Student: The target is a DUF2249 domain-containing protein from Duganella: MNSALAPGASSRLLDVGGLEPPEPMVRILEALDTLAPPERLRVLIDREPVPLYRILLRNGYQYHSAVTDEQRYQVTIWLADGA

The starting nanobody, numbered sequentially like the target, is: QVQLVESGGGLVQPGGSLRLSCAASRSDLILYTVGWYRQAPGKERESVASHGLRRGINYADSVKGRFTISRDNAKNTVYLQMNSLKPEDTAVYYCTTKDLLTGRESWGQGTQVTVSS

The predicted pose of the binder on its target:
Amino acid sequence: MNSALAPGASSRLLDVGGLEPPEPMVRILEALDTLAPPERLRVLIDREPVPLYRILLRNGYQYHSAVTDEQRYQVTIWLADGA
Amino acid sequence: QVQLVESGGGLVQPGGSLRLSCAASRSDLILYTVGWYRQAPGKERESVASHGLRRGINYADSVKGRFTISRDNAKNTVYLQMNSLKPEDTAVYYCTTKDLLTGRESWGQGTQVTVSS
């Protein structure tokens, strides 16, 4: 069983496709402000958000990034244990 | 480039309270770690409180339990509630931001807090 969406886990979808900078970043950071374990945030975004990754790691989050069938990126984000 | 304007300073008796406000414009506060610094006459600037995204809220030892930082991202405003004020809290208080991406800092012009009988 893939643990990305294990039974009992919750996730919130945030689609920031089509938005102009800095709006994707603003929306993502606003969502992260309320994110709490065991909830995960799934972000759909048009370009790989490389600058976001450093912010995530520095602030106790972990993430998994993947390219979707639609040539977009899905970044799944959660708080690391002990963060 | 974010602009910061402090308000709420003034003269207060020991044991009193003040609430400082910092209005941000030209950018969204969610993009920043926010904080308060103070500088007393003849002393170096010191961090009083900070409020980051994940790093939480931090206070200088000298103000813990007496001061509370908060932020209202919808109103683009940072607050510092100062209770049980002491004469040694007398200083110019500065609102600060640190860009989450670049680390670039911005500072307000400061507001004077004076704690005296």
């Amino acid at each position: 069983m893939n643990s990305a969406l294990a039974p009992g886990a919750s996730s919130r979808l945030l689609d920031v496709g089509g938005l102009e900078p800095p709006e994707p970043m603003v929306r993502i950071l606003e969502a992260l402000d309320t994110l709490a374990p065991p909830e995960r945030l799934r972000v759909l975004i048009d370009r790989e958000p490389v600058p976001l990754y450093r912010i995530l790691l520095r602030n106790g989050y972990q993430y998994h990034s993947a390219v979707t069938d639609e040539q977009r990126y899905q970044v799944t984000i959660w708080l690391a244990d002990g963060a | 480039q974010v602009q910061l304007v402090e308000s709420g300073g003034g003269l207060v008796q020991p044991g009193g309270s003040l609430r400082l406000s910092c209005a941000a414009s030209r950018s969204d506060l969610i993009l920043y770690t926010v904080g308060w610094y103070r500088q007393a006459p003849g002393k170096e600037r010191e961090s009083v409180a900070s409020h980051g995204l994940r790093r939480g809220i931090n206070y200088a030892d000298s103000v813990k339990g007496r001061f509370t930082i908060s932020r209202d991202n919808a109103k683009n405003t940072v607050y510092l509630q100062m209770n049980s004020l002491k004469p040694e809290d007398t200083a110019v208080y500065y609102c600060t931001t640190k860009d989450l991406l670049t680390g670039r800092e911005s500072w307000g012009q400061g507001t004077q807090v004076t704690v005296s009988s």

Tutor: Every structure and outcome here is a model's prediction, and none has been tested experimentally.

Student: The first trial is L31Q/R55H. Should it be considered a downgrade from the starting design?

Tutor: Yes, a large predicted downgrade, with no reliable bound pose. Originally, L31 in the binder's CDR1 rests on the target's helical M25 and V26, while R55 in CDR2 only grazes target N59. Putting polar glutamine against two hydrophobic side chains is a plausible cost, but the swaps come together, so neither can be singled out. The start remains the working design.

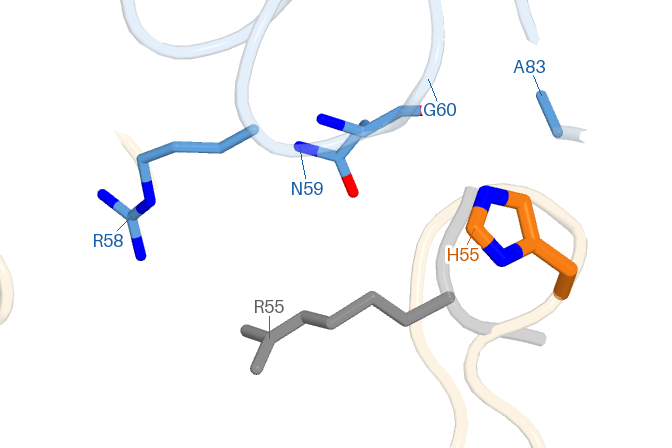
R55H near target R58, N59 and G60, with the variant laid onto the earlier pose; the old side chain is gray, the new one orange and the target's residues blue. Here and below, any dashes link polar atoms that lie close in one sampled model; only those that persist from model to model count as bonds in the text.

Student: Does L53W weaken or strengthen the association with the target?

Tutor: It is predicted to do neither. L53 in CDR2 lies against target L29, N59 and Y61. Tryptophan keeps these and reaches L32 and I55 too, but the binder's L101 loses its hold on target P51 and I55. The larger ring seems to fit, with gains in one loop offset by losses in another. Leucine stays.

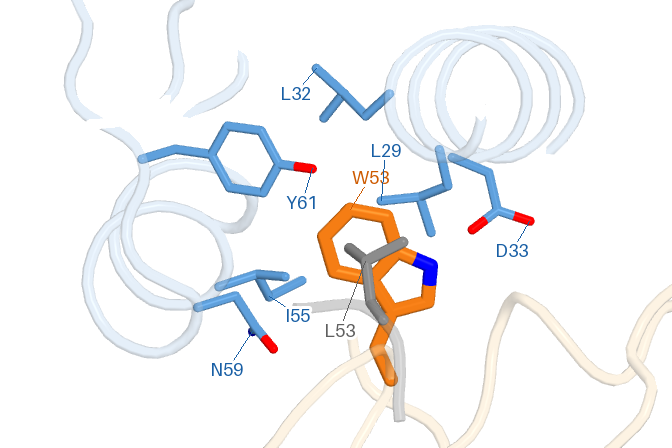
L53W among target L29, L32, I55, N59 and Y61.

Student: Does L53S/L100Y make a better or a worse binder?

Tutor: A much worse one in the prediction, with no dependable placement on the target. Serine is small and polar, and probably cannot cover the surface that L53 does. In CDR3, tyrosine replaces a leucine that touches target I55, adding bulk and a hydroxyl. Either change could be responsible.

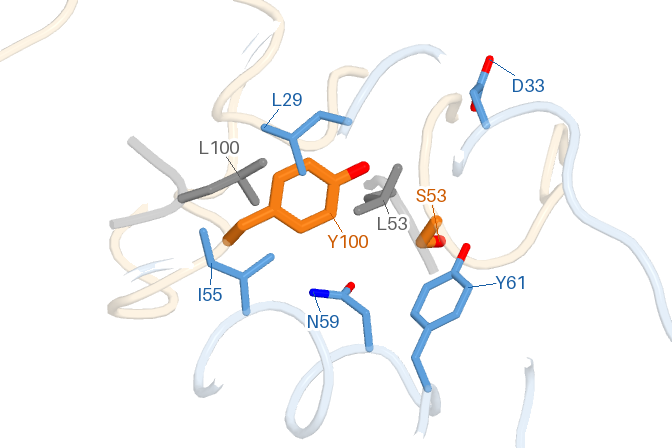
L53S/L100Y near target L29, I55, N59 and Y61.

Student: Is D28L/I30Y/L53H/L101V a step down from the working design?

Tutor: Yes, a long way down as modelled, and no trustworthy pose emerges. All the replaced residues touch the target: D28 meets V26, I30 meets V26, L29 and E30, L53 meets L29, N59 and Y61, and L101 meets P51 and I55. With every CDR altered at once, the cause cannot be located.

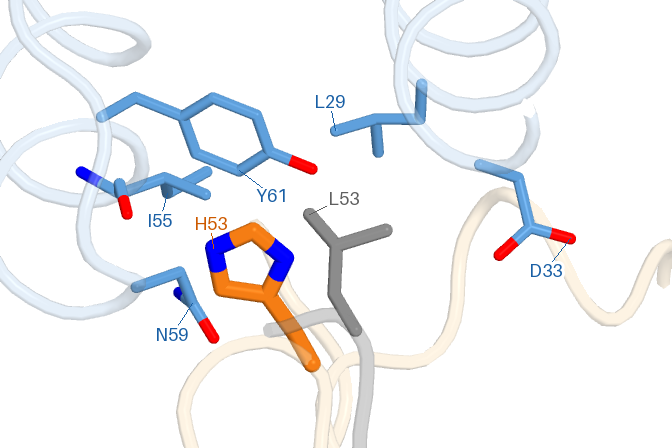
L53H near target L29, N59 and Y61, with the variant laid onto the earlier pose.

Student: Does I30V/R54L loosen or tighten the association?

Tutor: It is expected to loosen it greatly, leaving the pose uncertain. Valine is a carbon shorter than the isoleucine that CDR1 lays along the target helix at V26, L29 and E30. The binder's R54, in CDR2, only brushes target Y61 and L79, and leucine removes its charge and reach. These modest changes in contact do not readily explain so large a drop.

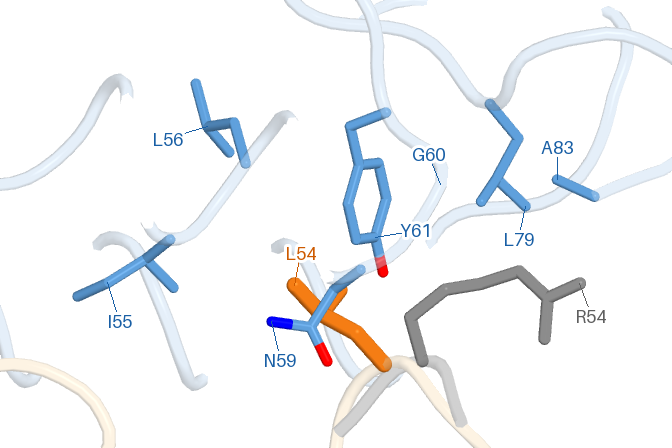
R54L near target N59, Y61 and L79, with the variant laid onto the earlier pose.

Student: Is the binder better or worse with L101W alone?

Tutor: Far worse, by prediction, and it finds no convincing pose. L101 in CDR3 sits on target P51 and I55. Tryptophan is also hydrophobic, so the likely problem is shape: its fused rings may be too bulky for this spot.

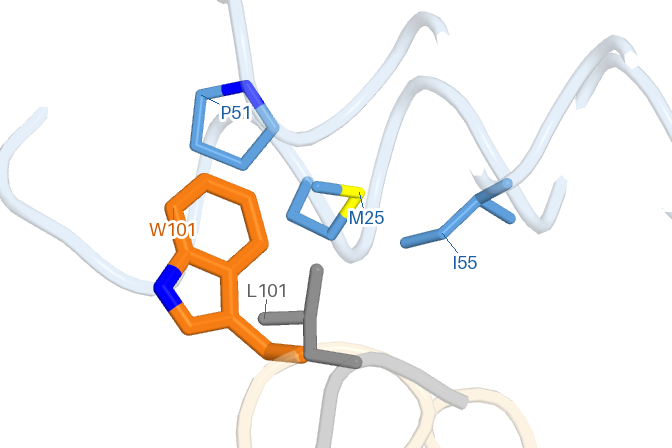
L101W beside target M25, P51 and I55.

Student: Would I30T/L53F count as a downgrade?

Tutor: Yes, a severe predicted one, again without a settled pose. Threonine puts a hydroxyl where I30 meets target V26 and L29. Since binder position 53 accepts tryptophan, phenylalanine's size alone is an unlikely explanation. That casts suspicion on I30T, though it is never tried by itself.

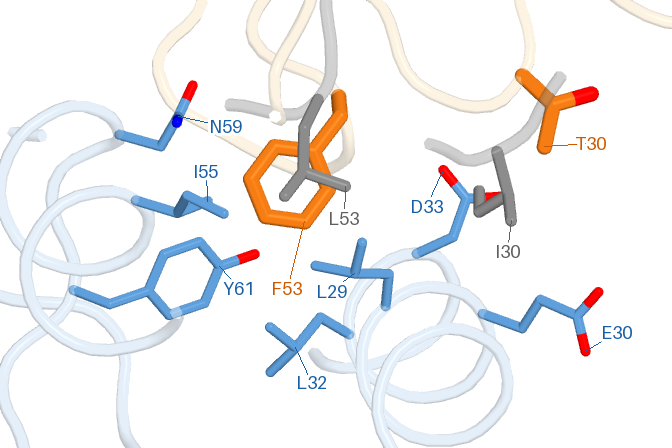
I30T/L53F near target L29, E30, N59 and Y61.

Student: Does L101F weaken or strengthen the association?

Tutor: It strengthens the predicted association. Phenylalanine keeps leucine's contacts with target P51 and I55 and extends to M25 and L29, bridging two helices, although the binder's L100 slips off I55. A single flat ring appears to fill a hydrophobic space that leucine underfills and tryptophan overcrowds. L101F enters the working design.

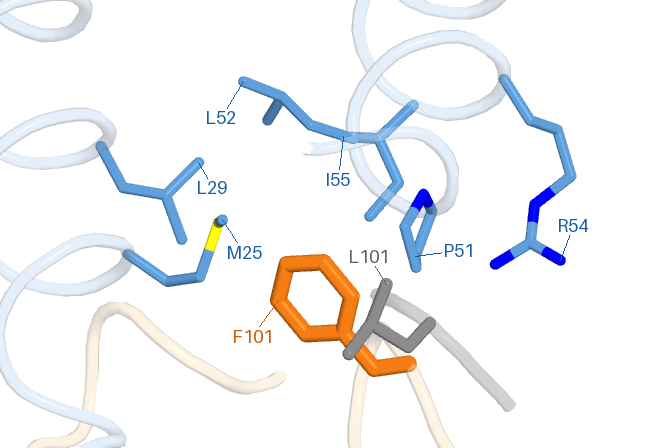
L101F among target M25, L29, P51 and I55.

Student: Does G56N/G103E turn this into a better or a worse binder?

Tutor: A better one, the model predicts. Neither glycine has a steady target contact. Now E103 in CDR3 forms salt bridges with the target's helical R54 and R58, while N56 in CDR2 just brushes target N59. The backbone of binder F101 also gains a hydrogen bond to target R54. Charge pairing is the likeliest source of the gain, though this trial does not separate the swaps. Both are carried forward.

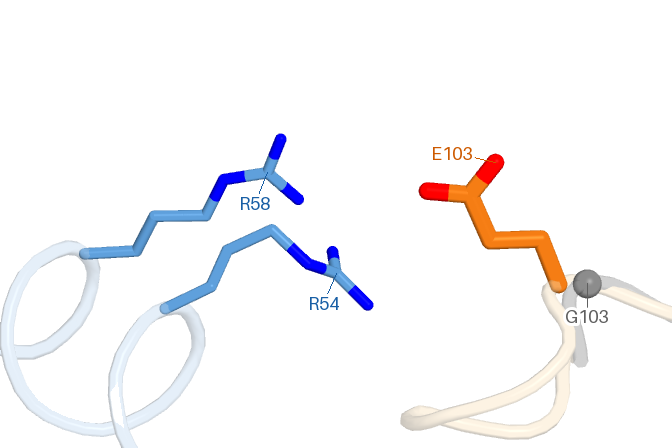
G103E beside target R54 and R58.

Student: Should E103R be considered a downgrade?

Tutor: Yes, it is a predicted downgrade. The salt bridges give way to a positive charge close to target R54 and R58, and the backbone hydrogen bond from binder F101 disappears. This lone swap supports the inference that the target's arginines favor an acidic partner. E103 stays.

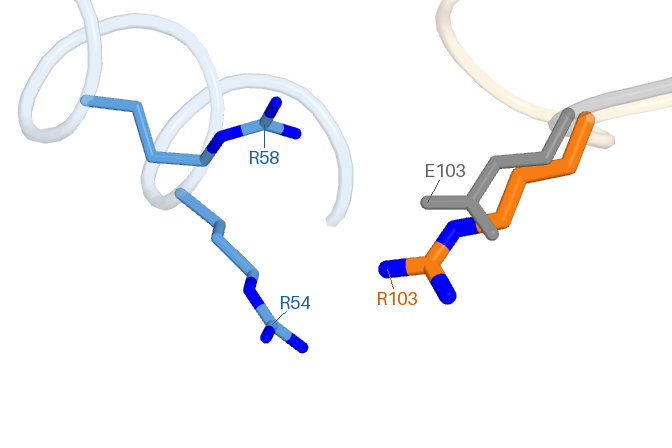
E103R facing target R54 and R58.

Student: Does R55Y make the association weaker or stronger?

Tutor: Neither, as computed. The binder's R55 has no steady contact in the working design, whereas tyrosine reaches L79 on a target strand. Binder L53 gains a backbone hydrogen bond to target N59, but I30 and L31 lose contact with target V26 and M25, respectively. It looks like an even trade between CDR2 and CDR1, and the working design is unchanged.

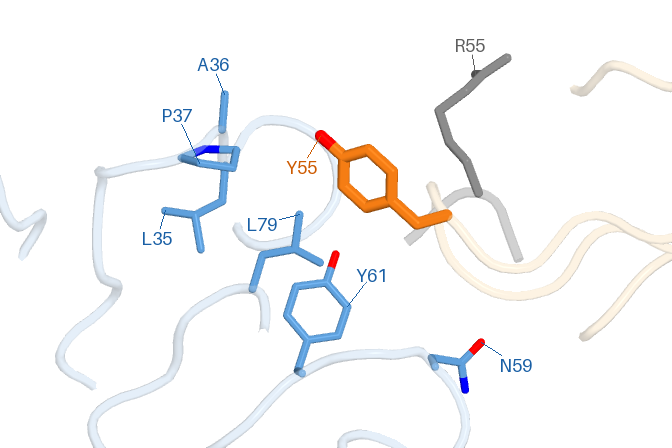
R55Y near target L35, P37 and L79, with the old binder laid onto the new pose.

Student: Is D28L/I30R/L31F/E103R a better or a worse binder?

Tutor: It is predicted to be much worse, with no credible pose. The CDR1 swaps rebuild the stretch covering target P22, M25, V26, L29 and E30, including a charged arginine in place of hydrophobic I30. E103R also removes the salt bridges. That swap is unfavorable alone, but the further damage cannot be assigned to any one of the others.

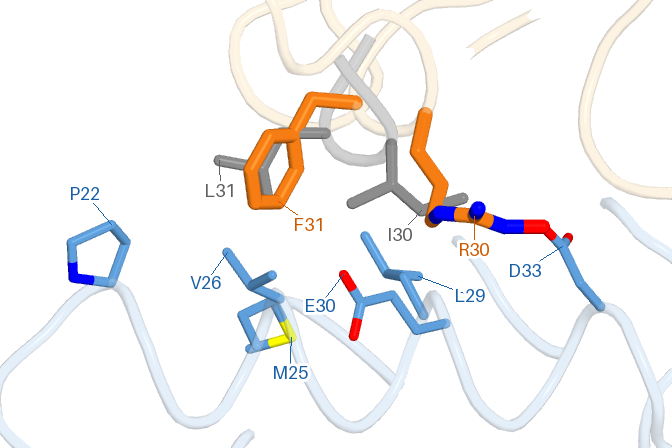
I30R/L31F near target P22, M25, V26, L29 and E30.

Student: Is R54K/L100F a step down?

Tutor: Yes, the prediction puts it below the working design. By now the binder's R54 hydrogen-bonds to the backbone of target N59 and lies against N59, Y61, L79 and A83. Lysine gives these up for a hydrogen bond to the backbone of target L35. F100 sits more firmly on target I55 than leucine does, but neighboring F101 loses target L29. The lost packing may outweigh the new contacts.

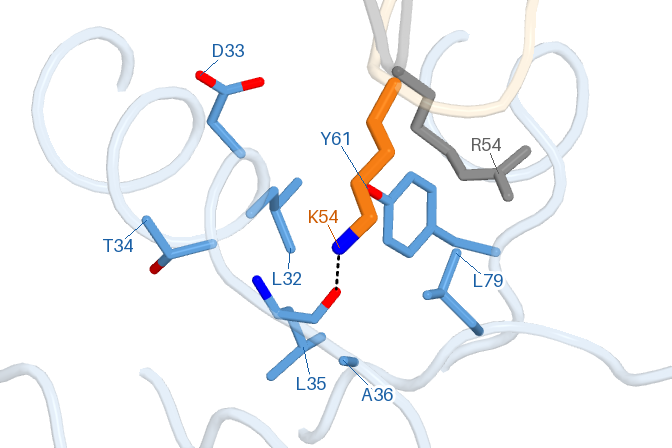
R54K near target D33, L35, Y61 and L79.

Student: Does L31F/V34T/K98S/F101L weaken or strengthen the association?

Tutor: It weakens the modelled association sharply. Going back to L101 gives up target M25 and L29, undoing an earlier gain. F31 picks up target L29 but loses P22, and binder D28 and I30 both come off target V26. Binder positions 34 and 98 have no steady target contact before or after, so any effect there would be indirect, perhaps through loop shape.

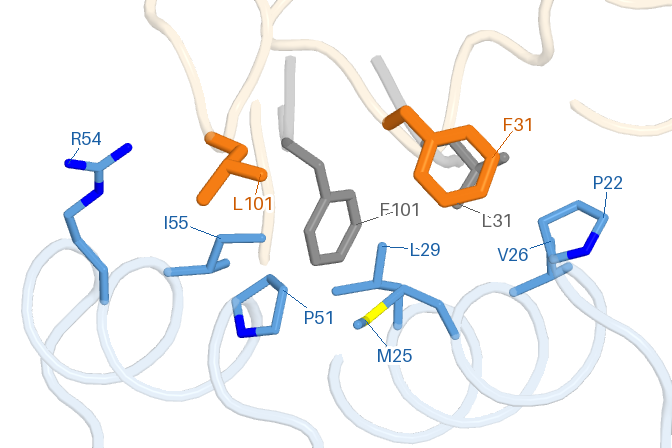
L31F/F101L near target P22, M25, L29, P51 and I55.

Student: Does L100F by itself give a better or a worse binder?

Tutor: A worse one, according to the model. L100 only skims target L29, R54 and I55, while phenylalanine settles onto I55. CDR2 gains hydrogen bonds, but binder D28 loses target V26, L31 loses M25, and F101 loses its backbone bond to target R54. In this setting, the ring seems to improve its own contact while disturbing others.

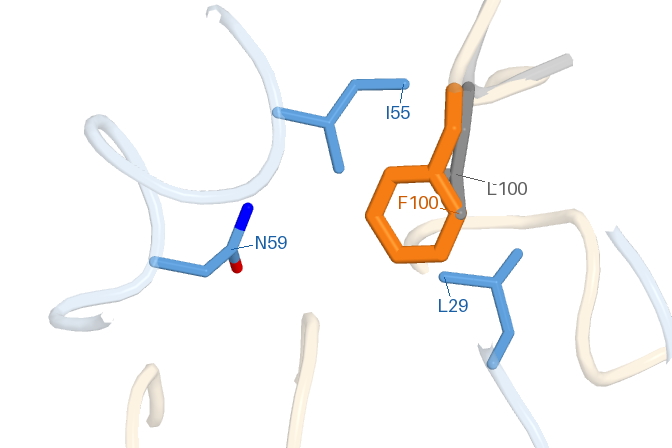
L100F near target L29, I55 and N59.

Student: Should L31W/R54K/R55Y/L100F be considered a downgrade?

Tutor: No, it is a predicted upgrade, and it becomes the working design. W31 keeps leucine's contacts with target P22, M25 and V26 and adds L29, which binder F101 relinquishes. In CDR2, K54 leaves the region around target N59 to rest on D33 and hydrogen-bond to its backbone. Y55 bonds to the backbone of target L35 and lies against P37 and L79, while binder L53 and N56 gain hydrogen bonds at target N59 and R58. F100 sits on target I55.

Earlier, R55Y is neutral and L100F is unfavorable with or without R54K. Tryptophan may supply the CDR1 packing those variants lose, but L31W is never tried alone, so the gain belongs to the combination.

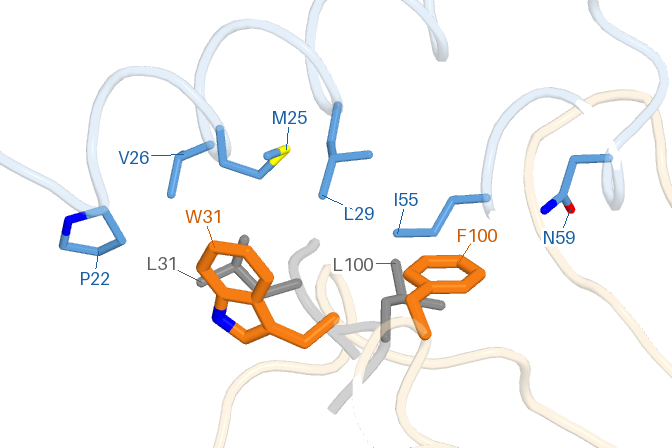
L31W/L100F near target P22, M25, V26, L29 and I55.

Student: Does G52D/E103R loosen or tighten the association?

Tutor: It loosens the predicted association greatly, and no reliable pose remains. G52 in CDR2 lies just within reach of target N59, so aspartate may crowd that spot or strain the loop. E103R removes the salt bridge to target R58. That reversal is already known to be unfavorable in the predictions, but the share due to G52D is uncertain.

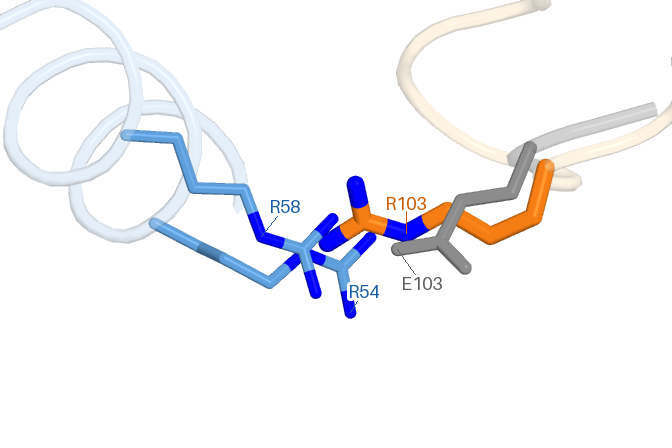
E103R near target R54 and R58, with the variant laid onto the earlier pose.

Student: Does F101L/E103R make a better or a worse binder?

Tutor: A worse one, as predicted. Leucine keeps target P51 and I55 but loses M25 and the backbone hydrogen bond to target R54. R103 touches target R58, but like charges now meet where there was a salt bridge. Both changes agree with the earlier single swaps, and neither is kept.

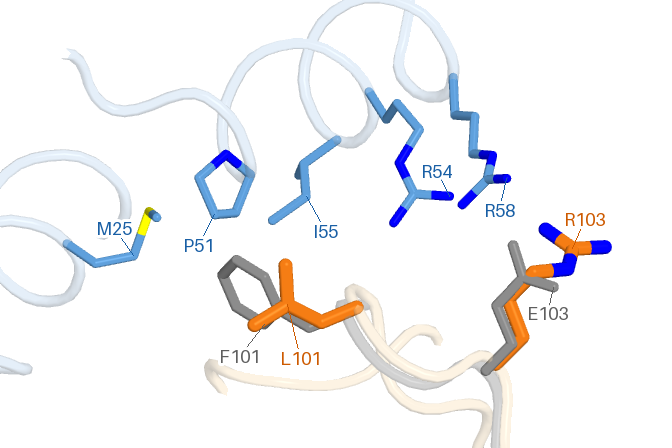
F101L/E103R near target M25, P51, R54, I55 and R58.

Student: Which design is best overall?

Tutor: The one carrying L31W/R54K/R55Y/G56N/L100F/L101F/G103E, which is predicted to be far better than the start and has a confidently modelled interface. Its sequence is: QVQLVESGGGLVQPGGSLRLSCAASRSDLIWYTVGWYRQAPGKERESVASHGLKYNINYADSVKGRFTISRDNAKNTVYLQMNSLKPEDTAVYYCTTKDFFTERESWGQGTQVTVSS

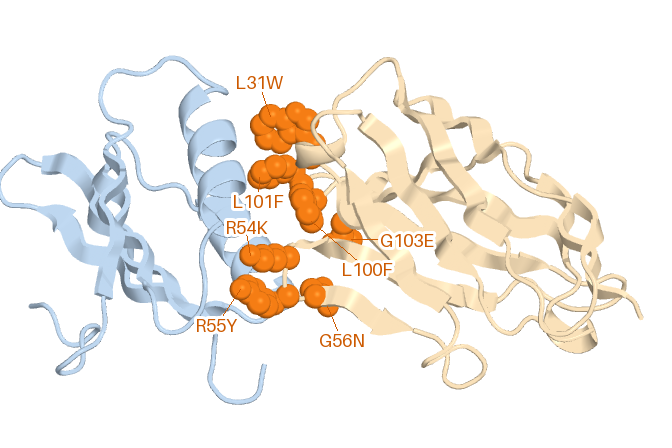
The final complex, with the target pale blue, the binder pale orange and the side chains that differ from the start shown as orange spheres.

Student: What does this target want from a binder?

Tutor: The predictions favor well-fitted hydrophobic side chains on its helices, with polar contacts alongside. The clearest preferences are phenylalanine at binder position 101, against target M25, P51 and I55, and glutamate at 103, paired with target R58. In CDR1, they favor I30 on target L29 and E30 and, within the final combination, W31 across P22, M25, V26 and L29.

In CDR2, position 53 accepts leucine or tryptophan against target N59 and Y61. The binder's K54, Y55 and N56 offer hydrogen bonds to the target backbone at D33, L35 and R58. K54, Y55 and F100 are favored only as part of the set that includes W31.

The predictions argue against tryptophan at binder position 101, a positive charge at 103, and L100F on its own. Replacing I30, or putting polar side chains at 31 or 53, also looks risky, though that evidence comes only from combined swaps.